The target was an HTH hxlR-type domain-containing protein.

Target sequence: MDKITTVAAKPYTEEGLCPRFAKIFSILGKKWNGLIIEALLKNGTQRFKELAAMVPACSDRVLVERLRELESENFVERVTHDDSALIEYRLTARGASLQPVMTDIHHWADEWITPEECNE

Starting minibinder sequence: MRRRLSRAERLALFALRLLQRAQDRQVAAVRRRAARGDSRRAERLAERIETRYMLQEARIGDDPEENEEALERKVRRLARRSGAEERFREVVAQ

A model of the two together, with the target as the first chain:
Amino acid sequence: MDKITTVAAKPYTEEGLCPRFAKIFSILGKKWNGLIIEALLKNGTQRFKELAAMVPACSDRVLVERLRELESENFVERVTHDDSALIEYRLTARGASLQPVMTDIHHWADEWITPEECNE
Amino acid sequence: MRRRLSRAERLALFALRLLQRAQDRQVAAVRRRAARGDSRRAERLAERIETRYMLQEARIGDDPEENEEALERKVRRLARRSGAEERFREVVAQ
């Protein structure tokens, strides 16, 4: 045996998958992000309370963390008003442009995910 | 014709402005210290500060009129911590 070499696995973004695809999936693949975006696509501009009701398994603290992160990535914007205490969240143009992607995910899920799988 | 704000709305707006100013001060302080040191650590701390304030703001902004008495107690505590009790009293006197 000439030597024993431990080969470090390269990050998949450097040699395998498209870096842009990897970037968007690092956002959509994070727990709750896809569901938050879907809720905003479905219902439009929402108050925090309304979003929390759409994703009830997500705690308030985690939901705020995700909204801050989605805002920092320019998928969500926080809407405030000078003469009202109303605070709302909505998709940016970038975030809203995911509608066709989410529609295709719905079509795939309708074909391949059984109702029984959703209850387990 | 511009509608007048309810008492609950005035309390909530006052609180949101206090929270935003407090957040801005705390984040600025963290970033000033980082100019002399580790900017990565400072940014992580700033993010935690921002998250904490966003949670308080979200809860105030959702429905301030649903329970005005609870809102007033919360805003009084916030004003005390912020040194803004006189301004709080002005808001409640309107």

All structures and outcomes here were computed by a predictive model, and none was measured.

## Step 1: position 62

Changing the binder's aspartate 62 to leucine probably impaired binding, as modelled. On helix 2, Asp62 had rested against the target's Phe48 and Lys49 and hydrogen-bonded to their backbone, while its own backbone bonded to target Arg47. Leucine, whose side chain cannot form hydrogen bonds, only grazed Arg47, suggesting that a polar anchor had been lost. The starting design remained the parent sequence.

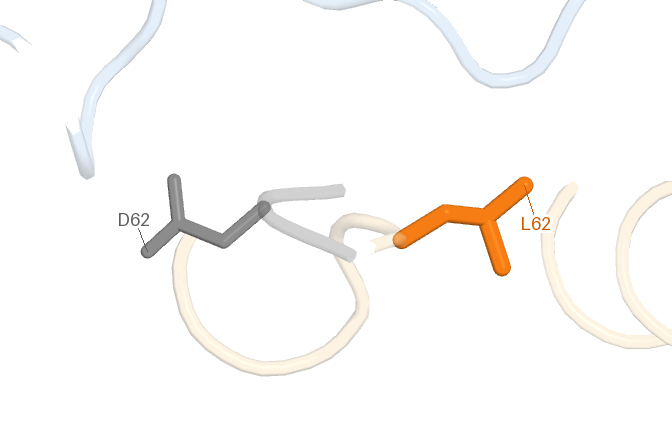
Aspartate 62 to leucine, with the old binder overlaid on the new pose: old side chain gray, new one orange, and target residues, blue elsewhere, too distant to appear. Each close-up shows one of several predicted models, with close polar atoms joined by dashes; the description keeps to bonds found in a majority of the models.

## Step 2: position 58

According to the prediction, alanine 58 to glycine made the binder worse at holding the target. Ala58 had sat against target Phe48; glycine made no lasting contact, and the binder's Asp62 also lost hold of Phe48. Removing the methyl group probably cost both packing and helix stability. The edit was dropped.

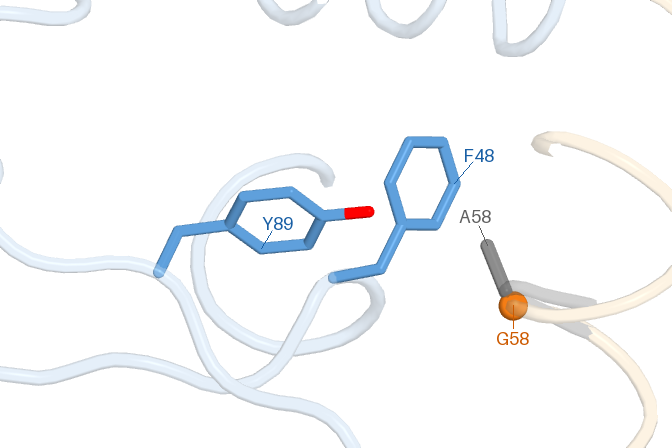
Alanine 58 to glycine, with target Phe48 and Tyr89.

## Step 3: positions 17, 47, 57 and 59

Arginine 17 to valine, glutamate 47 to threonine, glutamate 57 to glycine and arginine 59 to glycine together raised a flag for a large predicted affinity loss. The old residues had met, respectively, the target's Asp82 backbone, Arg68, Arg78 and Asp60, the last two through salt bridges. The variant could not be placed reliably and was discarded. Lost charge pairs and two new glycines in helix 2 were plausible causes.

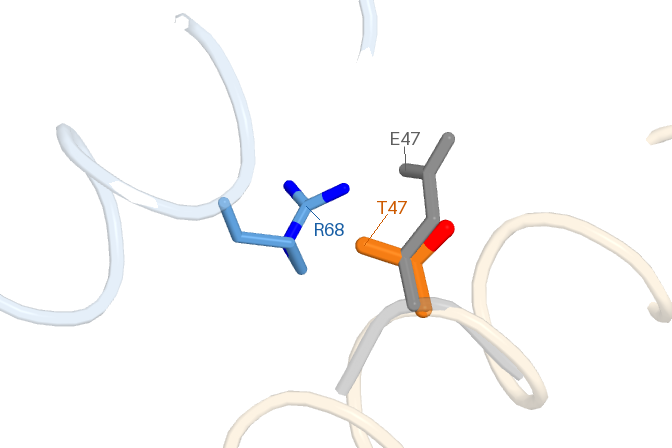
Glutamate 47 to threonine, overlaid on the earlier pose beside target Arg68.

## Step 4: positions 9 and 62

Had the binder taken on glutamate 9 to lysine and aspartate 62 to leucine, the expected result would have been a loss of binding. Glu9, on helix 1, had only brushed target Ala85, and neither new residue held a steady contact. Asp62's bonds to the target were gone again, which by step 1 could have been enough to explain the decline. Neither edit was kept.

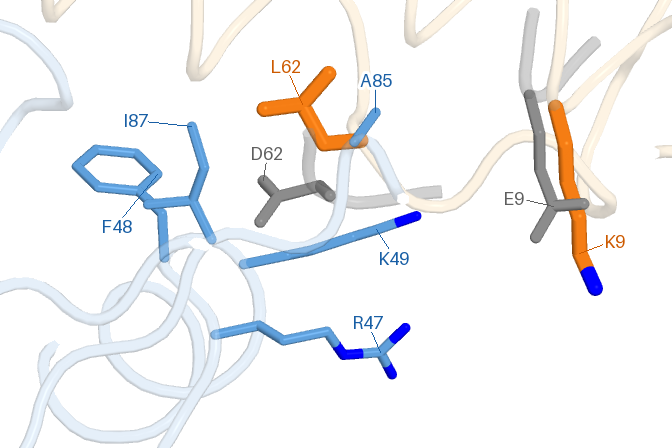
Aspartate 62 to leucine and glutamate 9 to lysine, with target Arg47, Phe48, Lys49 and Ala85.

## Step 5: position 61

Glycine 61 to serine probably improved binding, and by a large predicted margin. Gly61, on helix 2, had hardly reached the target loop from Ala85 to Ile87. Serine hydrogen-bonded to the backbone of Ala85 and Ile87 and nestled against Ile87. Its short hydroxyl side chain apparently suited this close approach, outweighing a lost bond from binder Asp62 to target Phe48. This variant became the parent sequence.

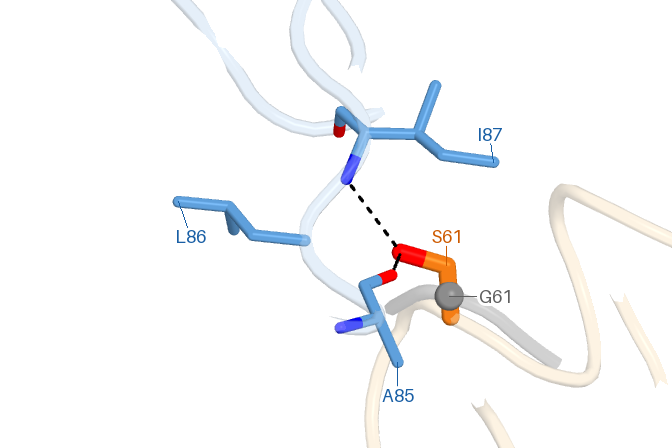
Glycine 61 to serine, with target Ala85, Leu86 and Ile87.

## Step 6: position 61

According to the prediction, serine 61 to methionine made the binder far worse at holding the target. Methionine still touched target Ala85 and Ile87 but formed neither backbone bond. The binder's Leu13 and Leu16 also lost contacts with that loop, as though the longer side chain had wedged it away from helix 1. Serine stayed.

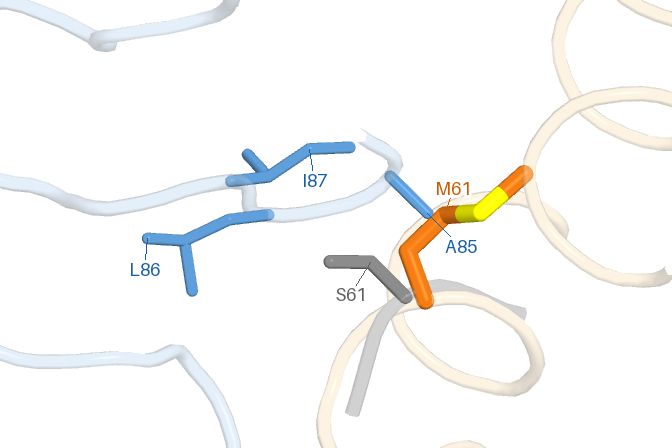
Serine 61 to methionine, with target Ala85, Leu86 and Ile87.

## Step 7: positions 57, 61, 62 and 66

Glutamate 57 to tryptophan, serine 61 to phenylalanine, aspartate 62 to glutamate and glutamate 66 to phenylalanine were flagged for a possible large loss in computed affinity. Trp57 traded a salt bridge with target Arg78 for packing against target Ile87, and Phe61 kept none of serine's contacts. Glu62 paired with target Arg47 but lost the backbone bonds, while position 66 had no steady partner before or after. The missing polar contacts probably mattered, though no edit was isolated. All were dropped.

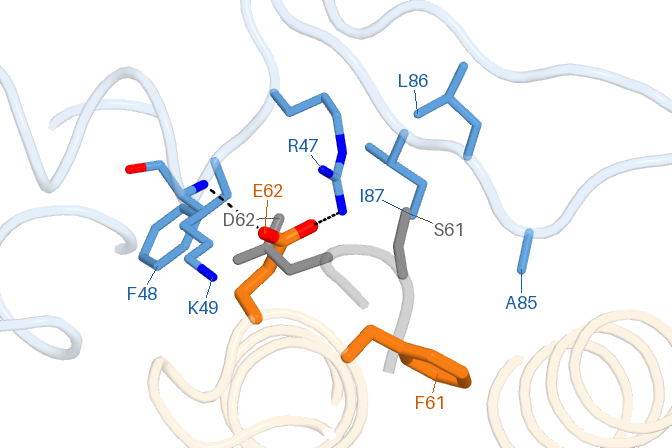
Aspartate 62 to glutamate and serine 61 to phenylalanine, with target Arg47 to Lys49 and Ala85 to Ile87.

## Step 8: positions 51 and 61

With threonine 51 to methionine and serine 61 to tryptophan, the binder would have suffered a large predicted loss of binding. Met51 spread across target Val64, Glu65 and Arg68 but gave up threonine's hydrogen bond to Arg68. Trp61 bonded to the backbone of target Ala85 but lost Ile87, and neighbouring binder Asp62 lost its bonds to target Arg47 and Lys49. The bulky ring may have disturbed both anchors. The parent sequence stood.

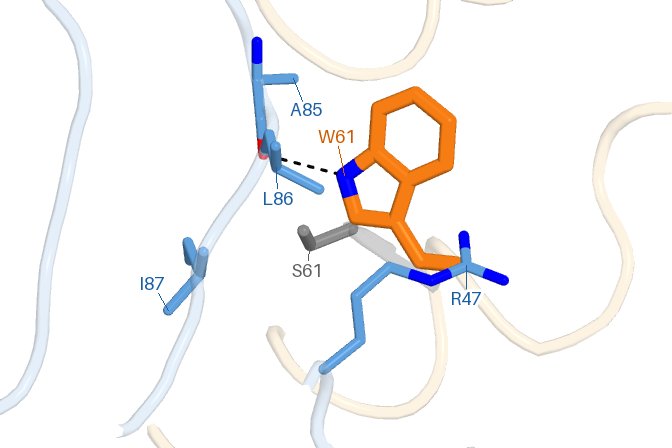
Serine 61 to tryptophan, with target Arg47, Ala85, Leu86 and Ile87.

## Step 9: positions 50, 54, 57 and 65

Glutamate 50 to alanine, methionine 54 to threonine, glutamate 57 to glutamine and glutamate 65 to glutamine together probably improved binding, as modelled. Thr54 kept methionine's contact with target Val64 and hydrogen-bonded to target Arg68, while Gln57 held target Arg78 by a hydrogen bond in place of a salt bridge. Positions 50 and 65 made little or no contact either way.

Nearby, binder Glu47 gained a salt bridge with Arg68, and binder Thr51 exchanged its bond to that arginine for packing against Val64. This rearrangement along helix 2 may have explained the gain, but credit belonged to the group. All four edits entered the parent sequence.

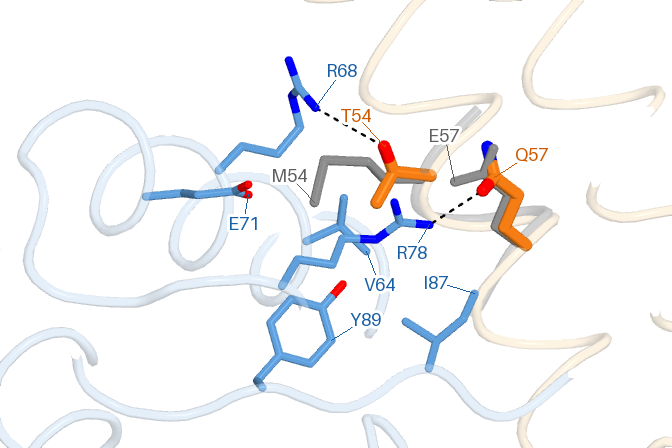
Methionine 54 to threonine and glutamate 57 to glutamine, with target Val64, Arg68 and Arg78.

## Step 10: position 9

According to the prediction, glutamate 9 to aspartate left the binder about as good at holding the target. Both residues merely skimmed target Ala85, so shortening the side chain while keeping its charge presumably disturbed little. The parent sequence kept Glu9.

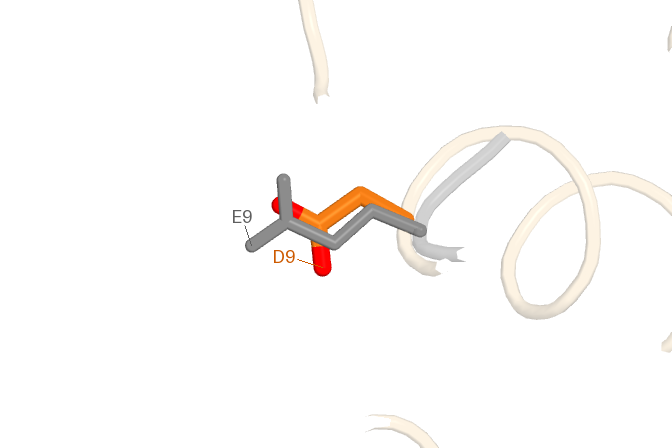
Glutamate 9 to aspartate, with no target residue near enough to draw.

## Step 11: positions 9, 13, 47 and 58

The flag on glutamate 9 to leucine, leucine 13 to threonine, glutamate 47 to glutamine and alanine 58 to phenylalanine was a large predicted affinity loss. Glu9 had been peripheral, but Leu13 had leaned on target Asp83, Glu47 had paired with target Arg68, and Ala58 had fitted against target Phe48. Crowding at position 58 was a possible cause, though no dependable pose emerged to show it. None was carried forward.

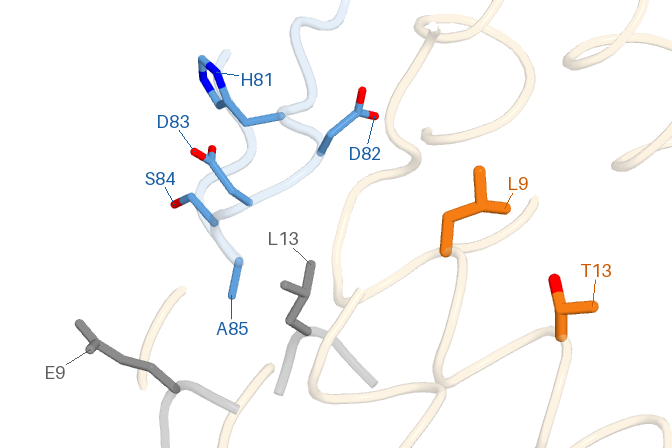
Leucine 13 to threonine and glutamate 9 to leucine, overlaid on the earlier pose beside target His81 to Ala85.

## Step 12: position 59

Had the binder adopted arginine 59 to histidine, the computed result would have been a large loss of binding. Arg59 had formed a salt bridge with target Asp60, and this edit alone left the binder's placement uncertain. Histidine is shorter and mostly uncharged at neutral pH, so it probably could not sustain that pairing. Arginine was retained.

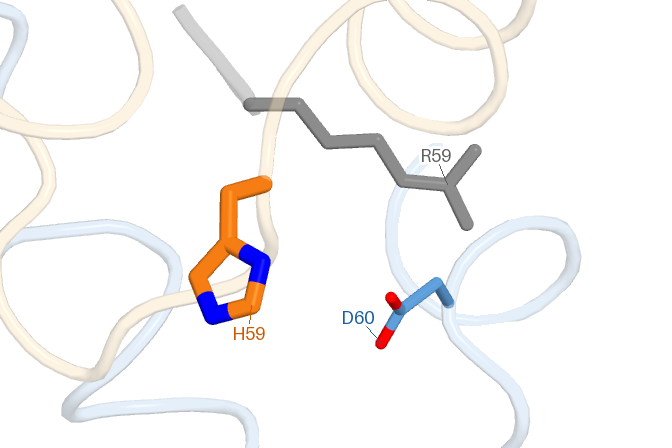
Arginine 59 to histidine, overlaid on the earlier pose beside target Asp60.

## Step 13: position 23

Glutamine 23 to glutamate probably made no real difference to modelled binding. Gln23, on helix 1, had lain at the fringe of target Arg68. Glutamate formed no steady contact despite its complementary charge, perhaps because it sat too far away. The parent sequence was unchanged.

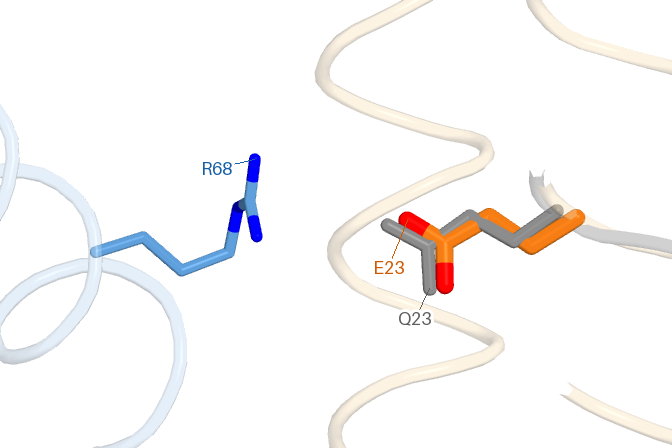
Glutamine 23 to glutamate, with target Arg68.

## Step 14: positions 12 and 64

According to the prediction, alanine 12 to glycine and proline 64 to alanine made the binder better at holding the target. Position 12 grazed target Ala85 before and after, and position 64 only just came within reach of it. The larger changes were indirect: binder Asp62 gained a salt bridge with target Arg47, and binder Gln65 settled against Arg47 and target Leu86, although binder Asp63 lost its bridge to target Lys49. Removing proline may have relaxed this part of helix 2, but neither edit was tested alone. Both joined the parent sequence.

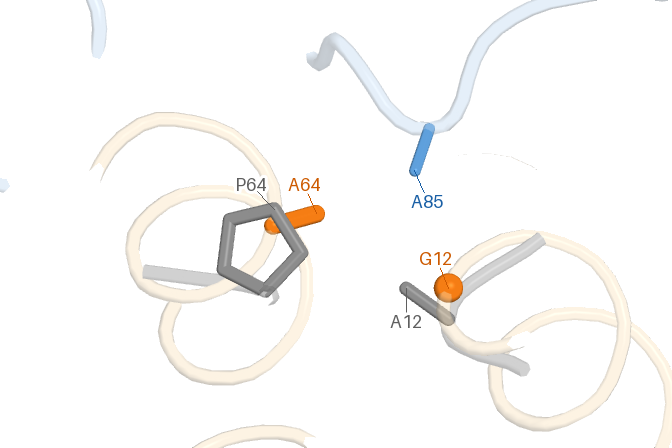
Alanine 12 to glycine and proline 64 to alanine, with target Ala85.

## Step 15: positions 23, 50, 64 and 65

Glutamine 23 to arginine, alanine 50 to glutamate, alanine 64 to proline and glutamine 65 to glutamate drew a flag for a possible loss in predicted affinity. Arg23 and Pro64 found no partner, while Glu50 gained a salt bridge with target Arg68 as binder Thr54 lost its bond there. Glu65 gave up the packing against target Arg47 and Leu86, and binder Asp62 and Glu66 lost their bridges to Arg47. That loosening probably outweighed the new pair, and the set was rejected.

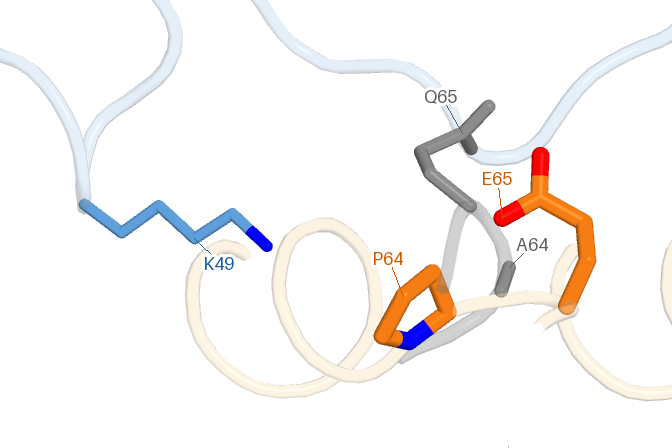
Glutamine 65 to glutamate and alanine 64 to proline near target Lys49, with the old binder overlaid on the new pose.

## Step 16: position 55

Had the binder taken on leucine 55 to valine, essentially no change in binding would have been expected. Valine kept leucine's contacts with target Asp60 and Val64 but fell short of target Phe48. A smaller hydrophobic side chain seemed sufficient, though the parent sequence kept leucine.

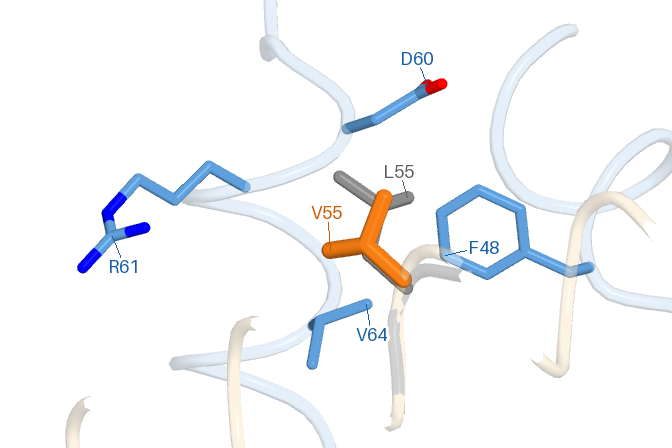
Leucine 55 to valine, with target Phe48, Asp60, Arg61 and Val64.

## Step 17: positions 54, 57, 62 and 66

Threonine 54 to tyrosine, glutamine 57 to proline, aspartate 62 to serine and glutamate 66 to arginine probably impaired binding, by a large computed margin. Tyr54 hydrogen-bonded to target Glu71 instead of Arg68, and Pro57 lost the bond to target Arg78. Ser62 and Arg66 gave up the salt bridges to the target's Arg47 and Lys49 patch. A proline within the helix and a positive charge facing basic residues were both plausible liabilities. The parent sequence stood.

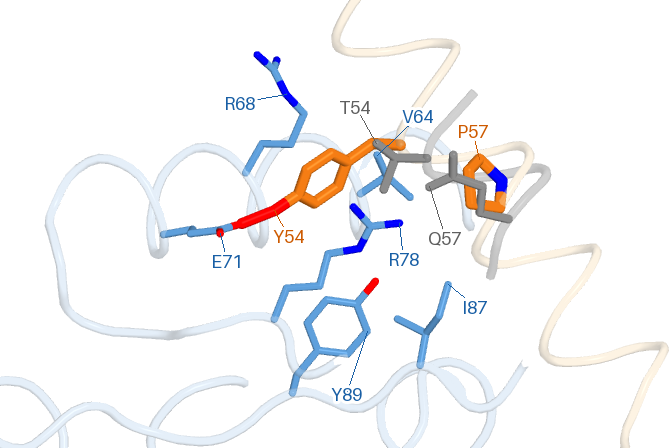
Threonine 54 to tyrosine and glutamine 57 to proline, with target Val64, Arg68, Glu71 and Arg78.

## Step 18: positions 58 and 61

According to the prediction, alanine 58 to aspartate and serine 61 to leucine made the binder worse at holding the target. Asp58 stayed against target Phe48 and added a salt bridge to target Arg78 and a hydrogen bond to target Tyr89. Leu61 touched target Arg47, Ala85 and Leu86 but lacked serine's backbone bonds, and binder Gln65 lost its packing. Losing serine was a likely cause, given step 6, while aspartate's own effect remained unresolved. Neither edit was kept.

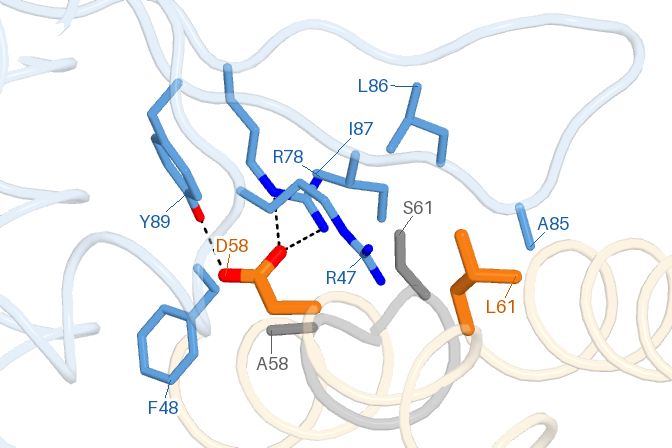
Serine 61 to leucine and alanine 58 to aspartate, with target Arg47, Phe48, Arg78, Ala85, Leu86 and Tyr89.

## The resulting design

The best design came from step 14 and carried Gly12, Ala50, Thr54, Gln57, Ser61, Ala64 and Gln65. Its predicted binding was far better than at the start, and its interface was modelled with confidence.

Final sequence: MRRRLSRAERLGLFALRLLQRAQDRQVAAVRRRAARGDSRRAERLAERIATRYTLQQARISDDAQENEEALERKVRRLARRSGAEERFREVVAQ

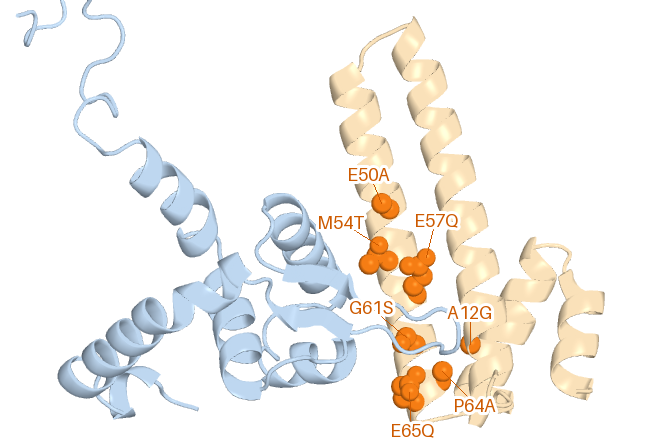
The final complex, with the target pale blue, the binder pale orange and side chains that differ from the start as orange spheres.

## What the predictions favored

Helix 2 carried most of the interface. Single edits gave the clearest preferences: a small hydrogen-bonding serine at binder position 61 for the backbone of target Ala85 and Ile87, arginine at 59 for target Asp60, aspartate at 62 for target Arg47 to Lys49, and alanine over glycine at 58 against target Phe48. Either leucine or valine served at 55.

Grouped edits gave less direct support to binder Glu47 and Thr54 at target Arg68, binder Gln57 at target Arg78, and binder Gln65 and Glu66 around target Arg47, with alanine at binder position 64. On helix 1, Leu13 and Leu16 supplied hydrophobic packing against the target loop from Asp83 to Ile87, while positions 9 and 23 tolerated conservative edits.

The predictions disfavored bulky hydrophobic residues at 61, leucine at 62, loss of the arginine at 59 and, less certainly, new glycines or prolines in helix 2. Extra contacts alone were a poor guide, since a salt bridge from binder Glu50 to target Arg68 appeared in several poorer variants. The favored designs kept short polar side chains against the target's backbone, with complementary charges on either side.